# Designing an antibody Fv against a helix-turn-helix protein

This site poses a problem of mixed chemistry. Lysine and arginine side chains, charged at the tip but greasy along the stem, lie among small hydrophobic patches and loops with exposed backbone. A binder has to decide where to offer charge, hydrogen bonds or plain hydrocarbon.

The target is an HTH cro/C1-type domain-containing protein from an unclassified Bradyrhizobium, possibly one domain of it: MNKVQRIKSPSGEDMVVLSAADYERLVEAAEDQRDSEIAERSRKAIERGEIETLTSAEAKELLATKSPLAFWRNKRGLTQGALSKASGVAQGFISEIEAGNKPGTAATLKKLATVLKLTVDDLI

The starting Fv is: VH: QVQLQQSGAEVKKPGSSVKVSCKASGGTFRNGAISWVRQAPGQGLEWMGGIYLYNDSTNYAQKFQGRVTITADESTSTAYMELSSLRSEDTAVYYCAQLTFSTDKDEYWGKGTLVTVSS VL: SYVLTQPPSASGTPGQRVAISCSGSNSDDDDSGFHWYQQLPGAAPKLLIYSNSNRGSGVPDRFSGSNSGTSASLAISRLQSEDEADYYCAALDGSDSTWVFGGGTKVTVL

Predicted complex (target, then binder):
Amino acid sequence: MNKVQRIKSPSGEDMVVLSAADYERLVEAAEDQRDSEIAERSRKAIERGEIETLTSAEAKELLATKSPLAFWRNKRGLTQGALSKASGVAQGFISEIEAGNKPGTAATLKKLATVLKLTVDDLI
Amino acid sequence: QVQLQQSGAEVKKPGSSVKVSCKASGGTFRNGAISWVRQAPGQGLEWMGGIYLYNDSTNYAQKFQGRVTITADESTSTAYMELSSLRSEDTAVYYCAQLTFSTDKDEYWGKGTLVTVSS
Amino acid sequence: SYVLTQPPSASGTPGQRVAISCSGSNSDDDDSGFHWYQQLPGAAPKLLIYSNSNRGSGVPDRFSGSNSGTSASLAISRLQSEDEADYYCAALDGSDSTWVFGGGTKVTVL
Repeated sequence: MNKVQRIKSPSGEDMVVLSAADYERLVEAAEDQRDSEIAERSRKAIERGEIETLTSAEAKELLATKSPLAFWRNKRGLTQGALSKASGVAQGFISEIEAGNKPGTAATLKKLATVLKLTVDDLI
Repeated sequence: QVQLQQSGAEVKKPGSSVKVSCKASGGTFRNGAISWVRQAPGQGLEWMGGIYLYNDSTNYAQKFQGRVTITADESTSTAYMELSSLRSEDTAVYYCAQLTFSTDKDEYWGKGTLVTVSS
Repeated sequence: SYVLTQPPSASGTPGQRVAISCSGSNSDDDDSGFHWYQQLPGAAPKLLIYSNSNRGSGVPDRFSGSNSGTSASLAISRLQSEDEADYYCAALDGSDSTWVFGGGTKVTVL
């Protein structure tokens, strides 16, 4: 991948032609850099006592889960009904968020995060 | 079954403080939350604040912010509500209520503590 | 600030259906879980309904709840004399994560 060819789109946008392999390498490198930045920020927050630490097994489970909400709710020892009762969020809404059928608004996630002692970002 | 035993009735002077206790028995103290709710004579229910027992996180109604402190002692399974700078309008029955996280259908209420504020 | 409005009173004869409304002053789209409490004369409140429609322990099925946006309703079917009590709704003020009770509804059985 020695040279990058430049072209114009039909709308006049500057564009670059890459091989599929070069494109995938750039995407993977960007993802790796973002992951490294997240890890360093998390390490510093832990050093300041700002973030809850997880065991190695729990961290692997969180990374693999399709629902951060379900992970954290289970870690706090709440049923969906108990979380609903404590948060004021309807239980059906919690179930739909955990199933991936609804994303939840920022306001909804804040109600849940408050009960779970998390930030909204922890539930995304 | 969880039972909540509250401290006895109190008579207080204006400007003083009161601390009401709520002892839980028959269940796991750390697995839930405690709320404090008051009711002035002939009036409705008023939420004052609560504590999540697993991490001691508190939240207070804005009306009571700065006057109310809610704490818990796991070793005695007891929650406390302290209200300072008492006024006559603080005369009420003070209830504690416990939500358990392991079941969602159960919520336990104390019988209430009458606090009378008079000169 | 967030307010829950209930009618001050409702009444019915034994066997009838009574419904109590609870209207929130702020809208949060469709996510509210309303709770309902019964307070018998001289007693502590008791959980009837949580999360809009779920009955608490030992609550008979003639008590039912529903939610419509920022409002909730408690229905008592087959009204009985022992249902004469005060009824309170409760919901979270999402802006500061504080609980609010409605003003209460006194149900009279005629």

Every structure and every effect on binding here comes from computational prediction, not experiment. Numbering runs sequentially along each chain. Binder residues are marked VH or VL, and unmarked residues belong to the target. Each trial is built on and compared with the current lead, initially the starting Fv.

## CDR-L3 at Lys111

The first trial, VL L92E, ranks much lower. VL Leu92 rests against Lys111, and with glutamate there the model finds no reliable way to dock the Fv. An acid looks like a natural partner for lysine, but the leucine probably serves to cover its hydrocarbon stem.

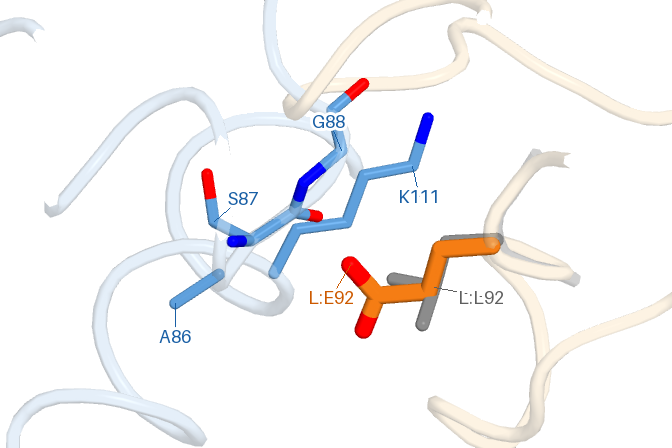
VL L92E is overlaid on the earlier pose near Ser87, Gly88 and Lys111, with the old side chain gray, the new one orange and target residues blue. Only one of the repeated predictions is pictured each time, with dashes for its possible hydrogen bonds; the description keeps to bonds found in a majority of the models.

## The heavy-chain loops and the Gly88 loop

Predicted binding is far weaker with VH N31P+Y54R+F101W. In the lead, VH Asn31 grazes Gly77, VH Tyr54 lies against Arg76 and hydrogen-bonds to the Val115 backbone, and VH Phe101 sits on Leu78. The variant has no dependable pose. Placing arginine beside Arg76 could be repulsive, but the proline or the bulkier tryptophan could also be responsible.

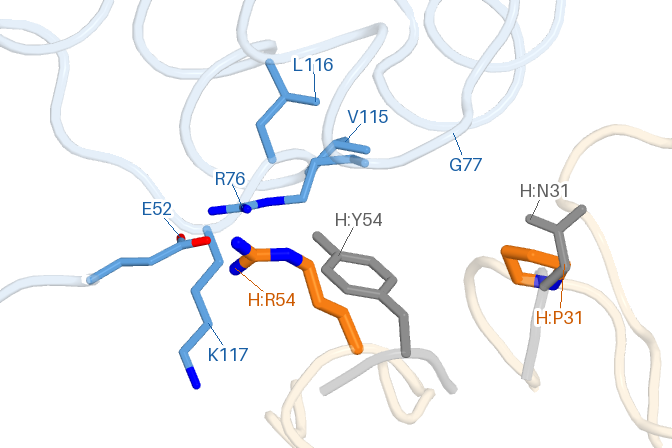
VH Y54R and N31P are overlaid on the earlier pose near Arg76, Gly77, Val115 and Lys117.

VH D104I+K105E with VL G33Y also ranks much lower. VH Asp104 normally lies over Gly81 and Ala82 while its backbone bonds to Lys85, which VH Lys105 only brushes. VL Gly33 pairs backbone to backbone with Gly88, a close approach that may leave no room for tyrosine. With no trustworthy complex, the causes cannot be separated.

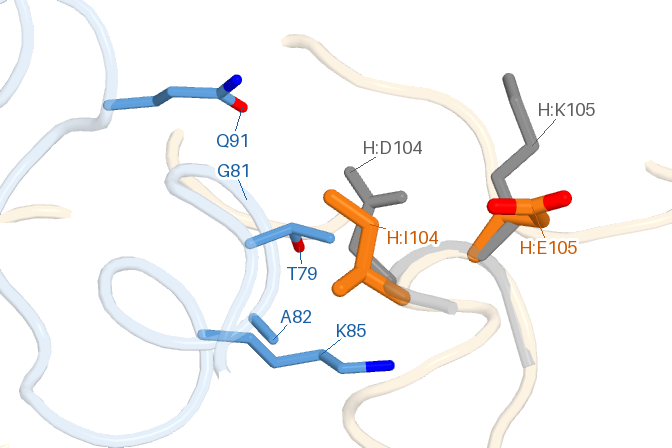
VH D104I and K105E are overlaid on the earlier pose near Gly81, Ala82 and Lys85.

VH N55S+L99I with VL G33A ranks higher and becomes the current lead. VH Ser55 still meets Lys117, and VH Ile99 still covers Lys85 and Ala86. VL Ala33 keeps the backbone bond and adds contact with Gly88 and Val89, suggesting that its methyl fills a small gap. Meanwhile, VH Tyr54 moves its hydrogen bond from Val115 to Arg76.

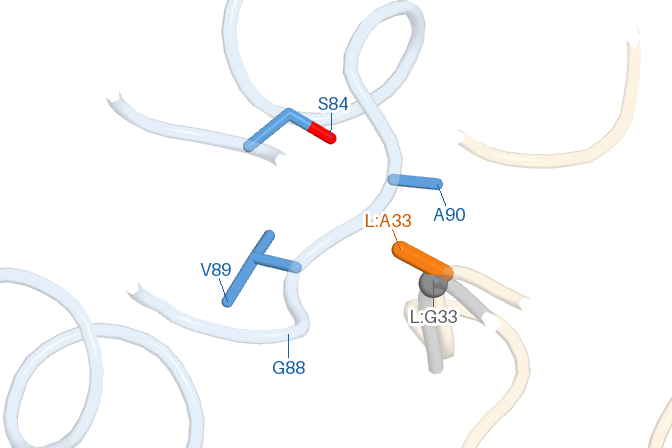
VL G33A is shown with Ser84, Gly88, Val89 and Ala90.

The reversion VL A33G weakens predicted binding. The backbone bond survives, but the packing against Gly88 and Val89 disappears and VH Tyr54 switches back to Val115. This isolates the alanine as a real contributor to the ranking, so it stays.

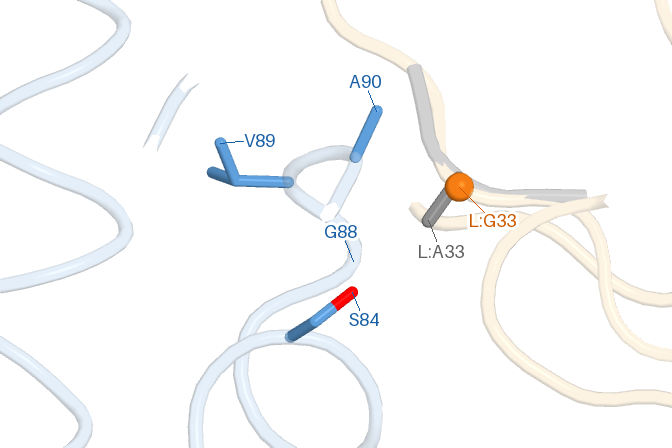
VL A33G is shown with Ser84, Gly88, Val89 and Ala90.

VH I99W with VL D31T+G94Q ranks lower. VH Trp99 extends to Ala82, and VL Gln94 gains hydrogen bonds to Lys111 and the Gly88 backbone. However, VL Thr31 gives up the aspartate's salt bridge to Lys111 and its hydrogen bond to Thr108. VH Tyr52 also leaves Val115, and VH Tyr54 leaves Arg76. The new contacts apparently do not repay these losses.

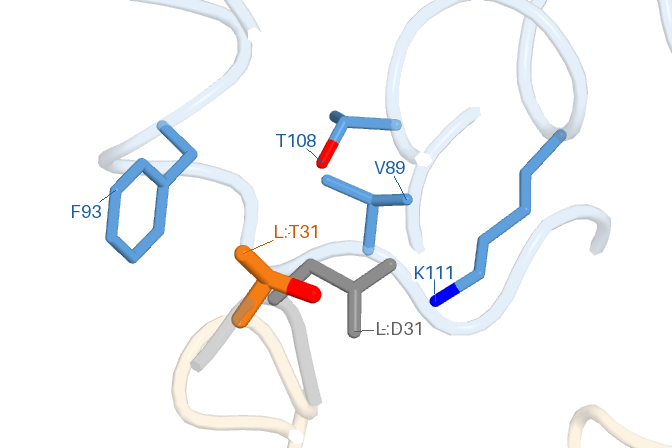
VL D31T is shown near Phe93, Thr108 and Lys111, with the old binder overlaid on the new pose.

With VL A33F alone, the design ranks far lower and no longer docks convincingly. The space beside Gly88 and Val89 seems to fit a methyl but not a ring, which may also explain the earlier tyrosine result.

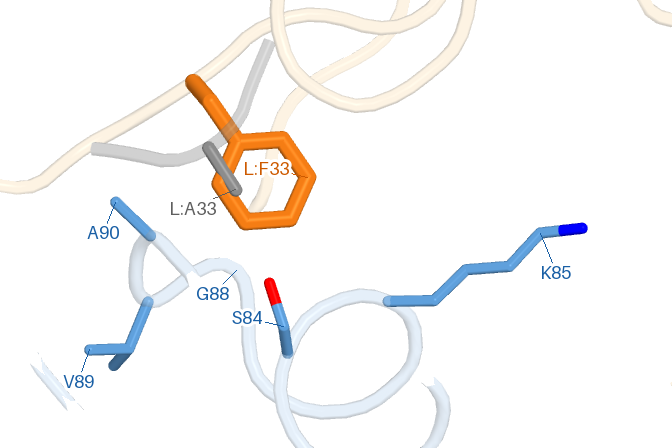
VL A33F is shown with Lys85, Gly88, Val89 and Ala90.

## The helix bearing Lys110 and Thr114

VL S97L strengthens predicted binding and is carried forward. VL Ser97 has no lasting contact with the target, whereas leucine reaches Lys110 and Thr114. The likely benefit is extra nonpolar contact at the rim, where a lysine stem and a threonine methyl can receive it. VH Tyr54 again trades its Arg76 hydrogen bond for the Val115 backbone.

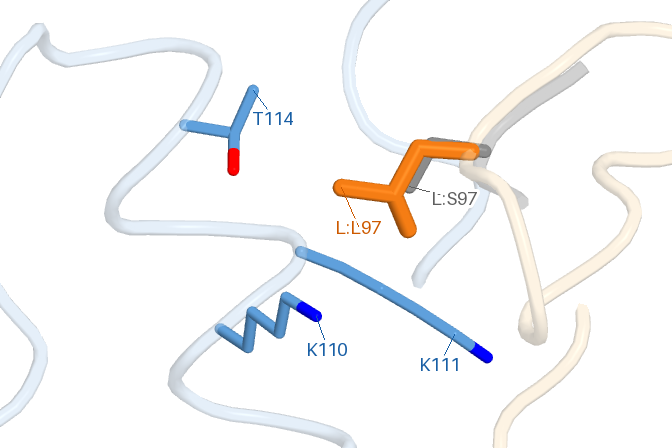
VL S97L is shown with Lys110, Lys111 and Thr114.

## Leu78 and the Gly88 loop

The next trial, VH N31K+F101Y with VL A33N, ranks much lower. In the lead, VH Asn31 skims Arg76 and Gly77, while VH Phe101 covers Leu78 and pairs with the Thr79 backbone. The variant yields no credible pose. A positive charge near Arg76, a hydroxyl near Leu78 and an amide in the tight space at VL position 33 are all plausible liabilities.

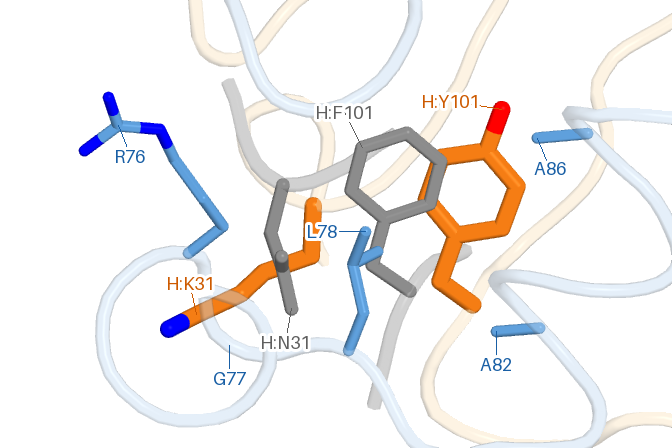
VH F101Y and N31K are shown with Arg76, Gly77, Leu78 and Ala82.

## CDR-L1 and CDR-L3 around Lys111

Predicted binding becomes far weaker with VL L92D. VL Asp92 does form a salt bridge with Lys111, but the leucine's packing goes, and VL Asp31 loses its own bridge to that lysine. VH Phe101 also loses its Thr79 bond. The new acid seems to compete for a charge that already has a partner. Both acids tried here rank well below leucine.

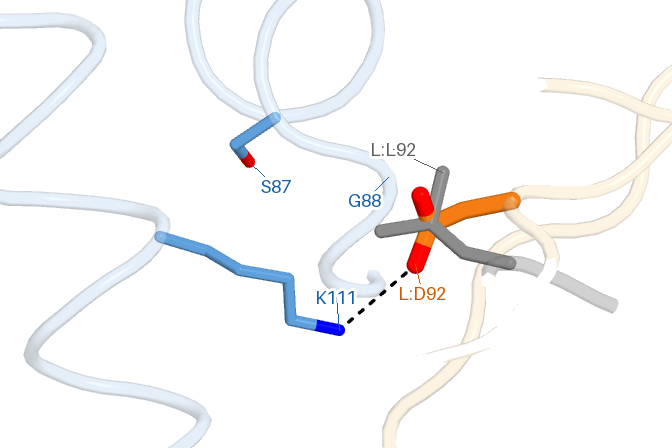
VL L92D is shown with Ser87, Gly88 and Lys111.

VL D31S+N52F+N54S likewise ranks much lower. VL Ser31 preserves the contacts with Ala90, Phe93 and Thr108 but cannot make the salt bridge, although VL Ser32 picks up a hydrogen bond to Lys111. VL Phe52 settles on Ala90, VL Ser54 loses the asparagine's bond to Gln91, and VL Ala33 stops packing against Gly88 and Val89. Any of these shifts could contribute.

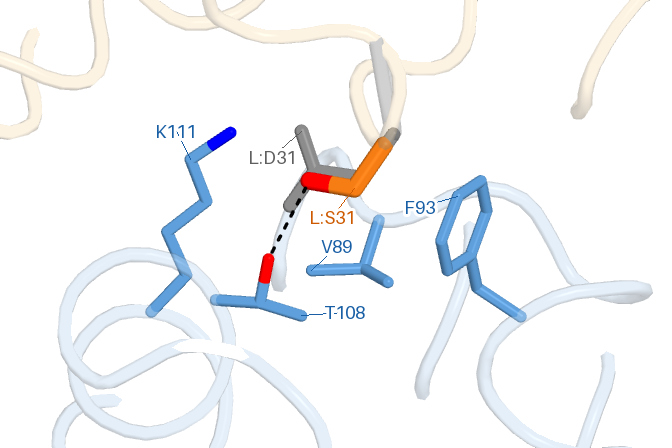
VL D31S is shown with Val89, Phe93, Thr108 and Lys111.

For VL D30E+D31N+Y50L, predicted binding is again far weaker. VL Asn31 retains Ala90 and Phe93 but loses Thr108 and Lys111. VL Glu30 drops a faint contact with Phe93. VL Leu50 still touches Lys85, though the backbone bond from VH Asp104 to that lysine disappears. Every replacement of VL Asp31 loses the salt bridge and ranks lower, which suggests its charge matters, but none is tested alone.

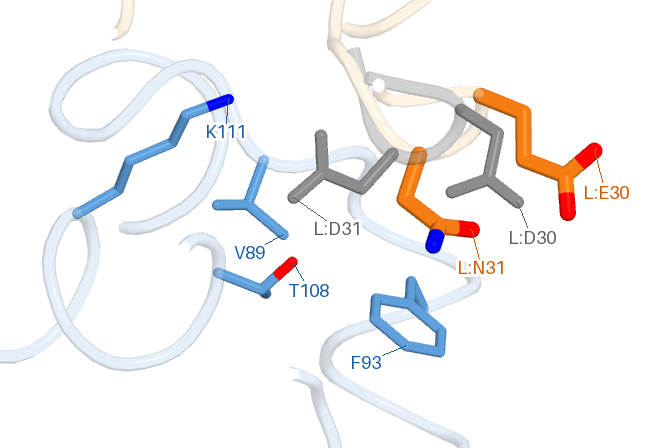
VL D31N and D30E are shown with Val89, Phe93, Thr108 and Lys111.

## CDR-H2 at Val115 to Lys117

VH A33L+Y52I+Y54F ranks higher and takes over as the current lead. VH Ile52 keeps the contact with Val115. VH Phe54 sheds the tyrosine's hydrogen bonds to the target backbone, yet stays against Arg76 and Lys117 and adds packing with Leu116. VL His35 also loses its bond to the Lys85 backbone.

Nonpolar contact may suit this patch better than hydroxyls do, although no single mutation can be credited. Neither alanine nor leucine at VH position 33 steadily touches the target, so contacts do not reveal its role.

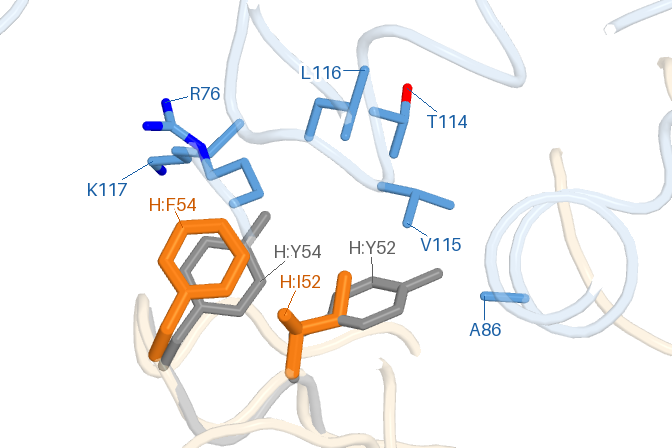
VH Y54F and Y52I are shown with Arg76, Val115, Leu116 and Lys117.

## CDR-H3 at Gly81 and Lys85

VH D104Y with VL S32K+Y50F gives weaker predicted binding. VH Tyr104 keeps the backbone bond to Lys85 and extends from Gly81 to Ala82. VL Lys32, like the serine, only grazes Gly88 and Ala90. VL Phe50 remains on Lys85, while VL Trp99 loses contact with it. These small changes explain little, but removing an acid and adding a lysine may be unfavorable against so basic a surface.

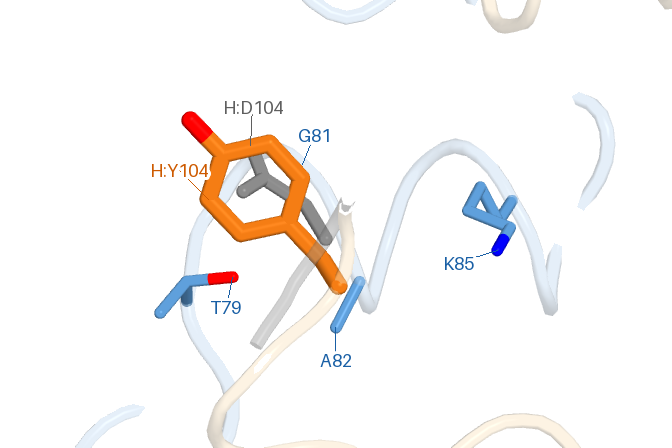
VH D104Y is shown near Thr79, Gly81, Ala82 and Lys85, with the old binder overlaid on the new pose.

VH S102T+D104Y with VL S32K ranks far lower. VH Thr102 loses the serine's light touch on Gly77 and Thr79, and VH Tyr104 spreads over Thr79, Gly81 and Ala82. This time VL Lys32 sits close to Lys111, where repulsion is likely. The bonds from VH Phe101 to Thr79 and VL Asn54 to Gln91 are lost, as is the contact of VH Phe54 with Lys117.

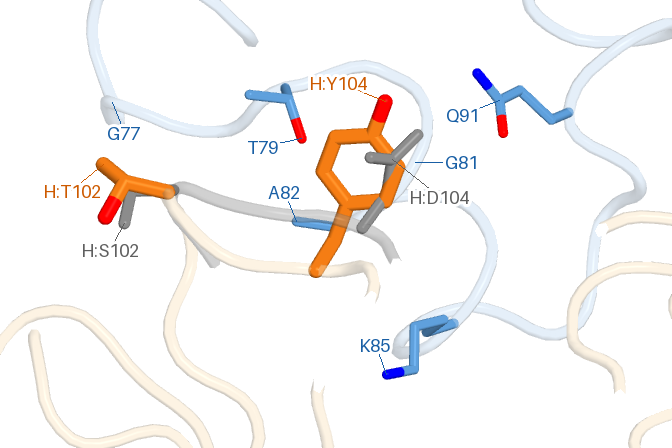
VH D104Y and S102T are shown with Gly77, Thr79, Gly81 and Lys85.

## The complete interface

The best design combines VH A33L+Y52I+Y54F+N55S+L99I with VL G33A+S97L. It ranks far higher than the start, and its interface is confidently predicted.

Its sequence is: VH: QVQLQQSGAEVKKPGSSVKVSCKASGGTFRNGLISWVRQAPGQGLEWMGGIILFSDSTNYAQKFQGRVTITADESTSTAYMELSSLRSEDTAVYYCAQITFSTDKDEYWGKGTLVTVSS VL: SYVLTQPPSASGTPGQRVAISCSGSNSDDDDSAFHWYQQLPGAAPKLLIYSNSNRGSGVPDRFSGSNSGTSASLAISRLQSEDEADYYCAALDGSDLTWVFGGGTKVTVL

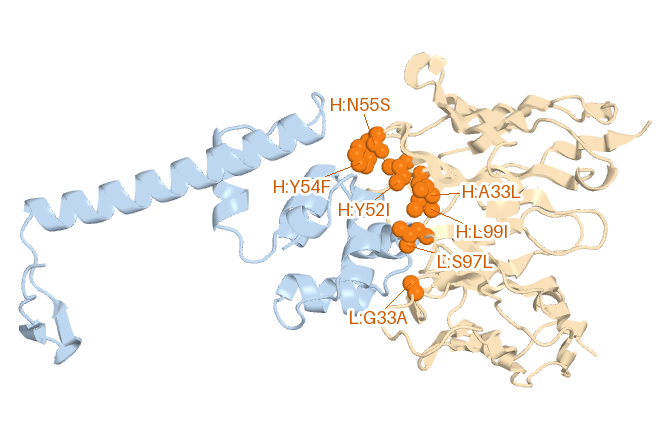
The final complex has the target in pale blue, the binder in pale orange and side chains that differ from the start as orange spheres.

## What this target wants

At Lys111, the predictions favor a division of labor: leucine at VL position 92 for packing and aspartate at VL position 31 for the salt bridge. They favor alanine at VL position 33, against Gly88 and Val89, and leucine at VL position 97, reaching Thr114. These two choices are supported by single mutations.

On evidence from combined mutations, they favor nonpolar VH Ile52 and VH Phe54 over Val115, Leu116 and Arg76. The best model also keeps VH Phe101 on Leu78 and VL Asn54 bonded to Gln91. It surrounds Lys85 with VH Ile99, VL His35, VL Tyr50 and VL Trp99, plus backbone bonds from VH Asp104 and VH Asp106.

The predictions argue against acids at VL position 92 and rings at VL position 33. Less certainly, they disfavor neutralizing VL Asp31 or adding positive charge near Arg76 and Lys111. Across these trials, modest nonpolar additions that preserve the existing salt bridge and backbone pairing fare best.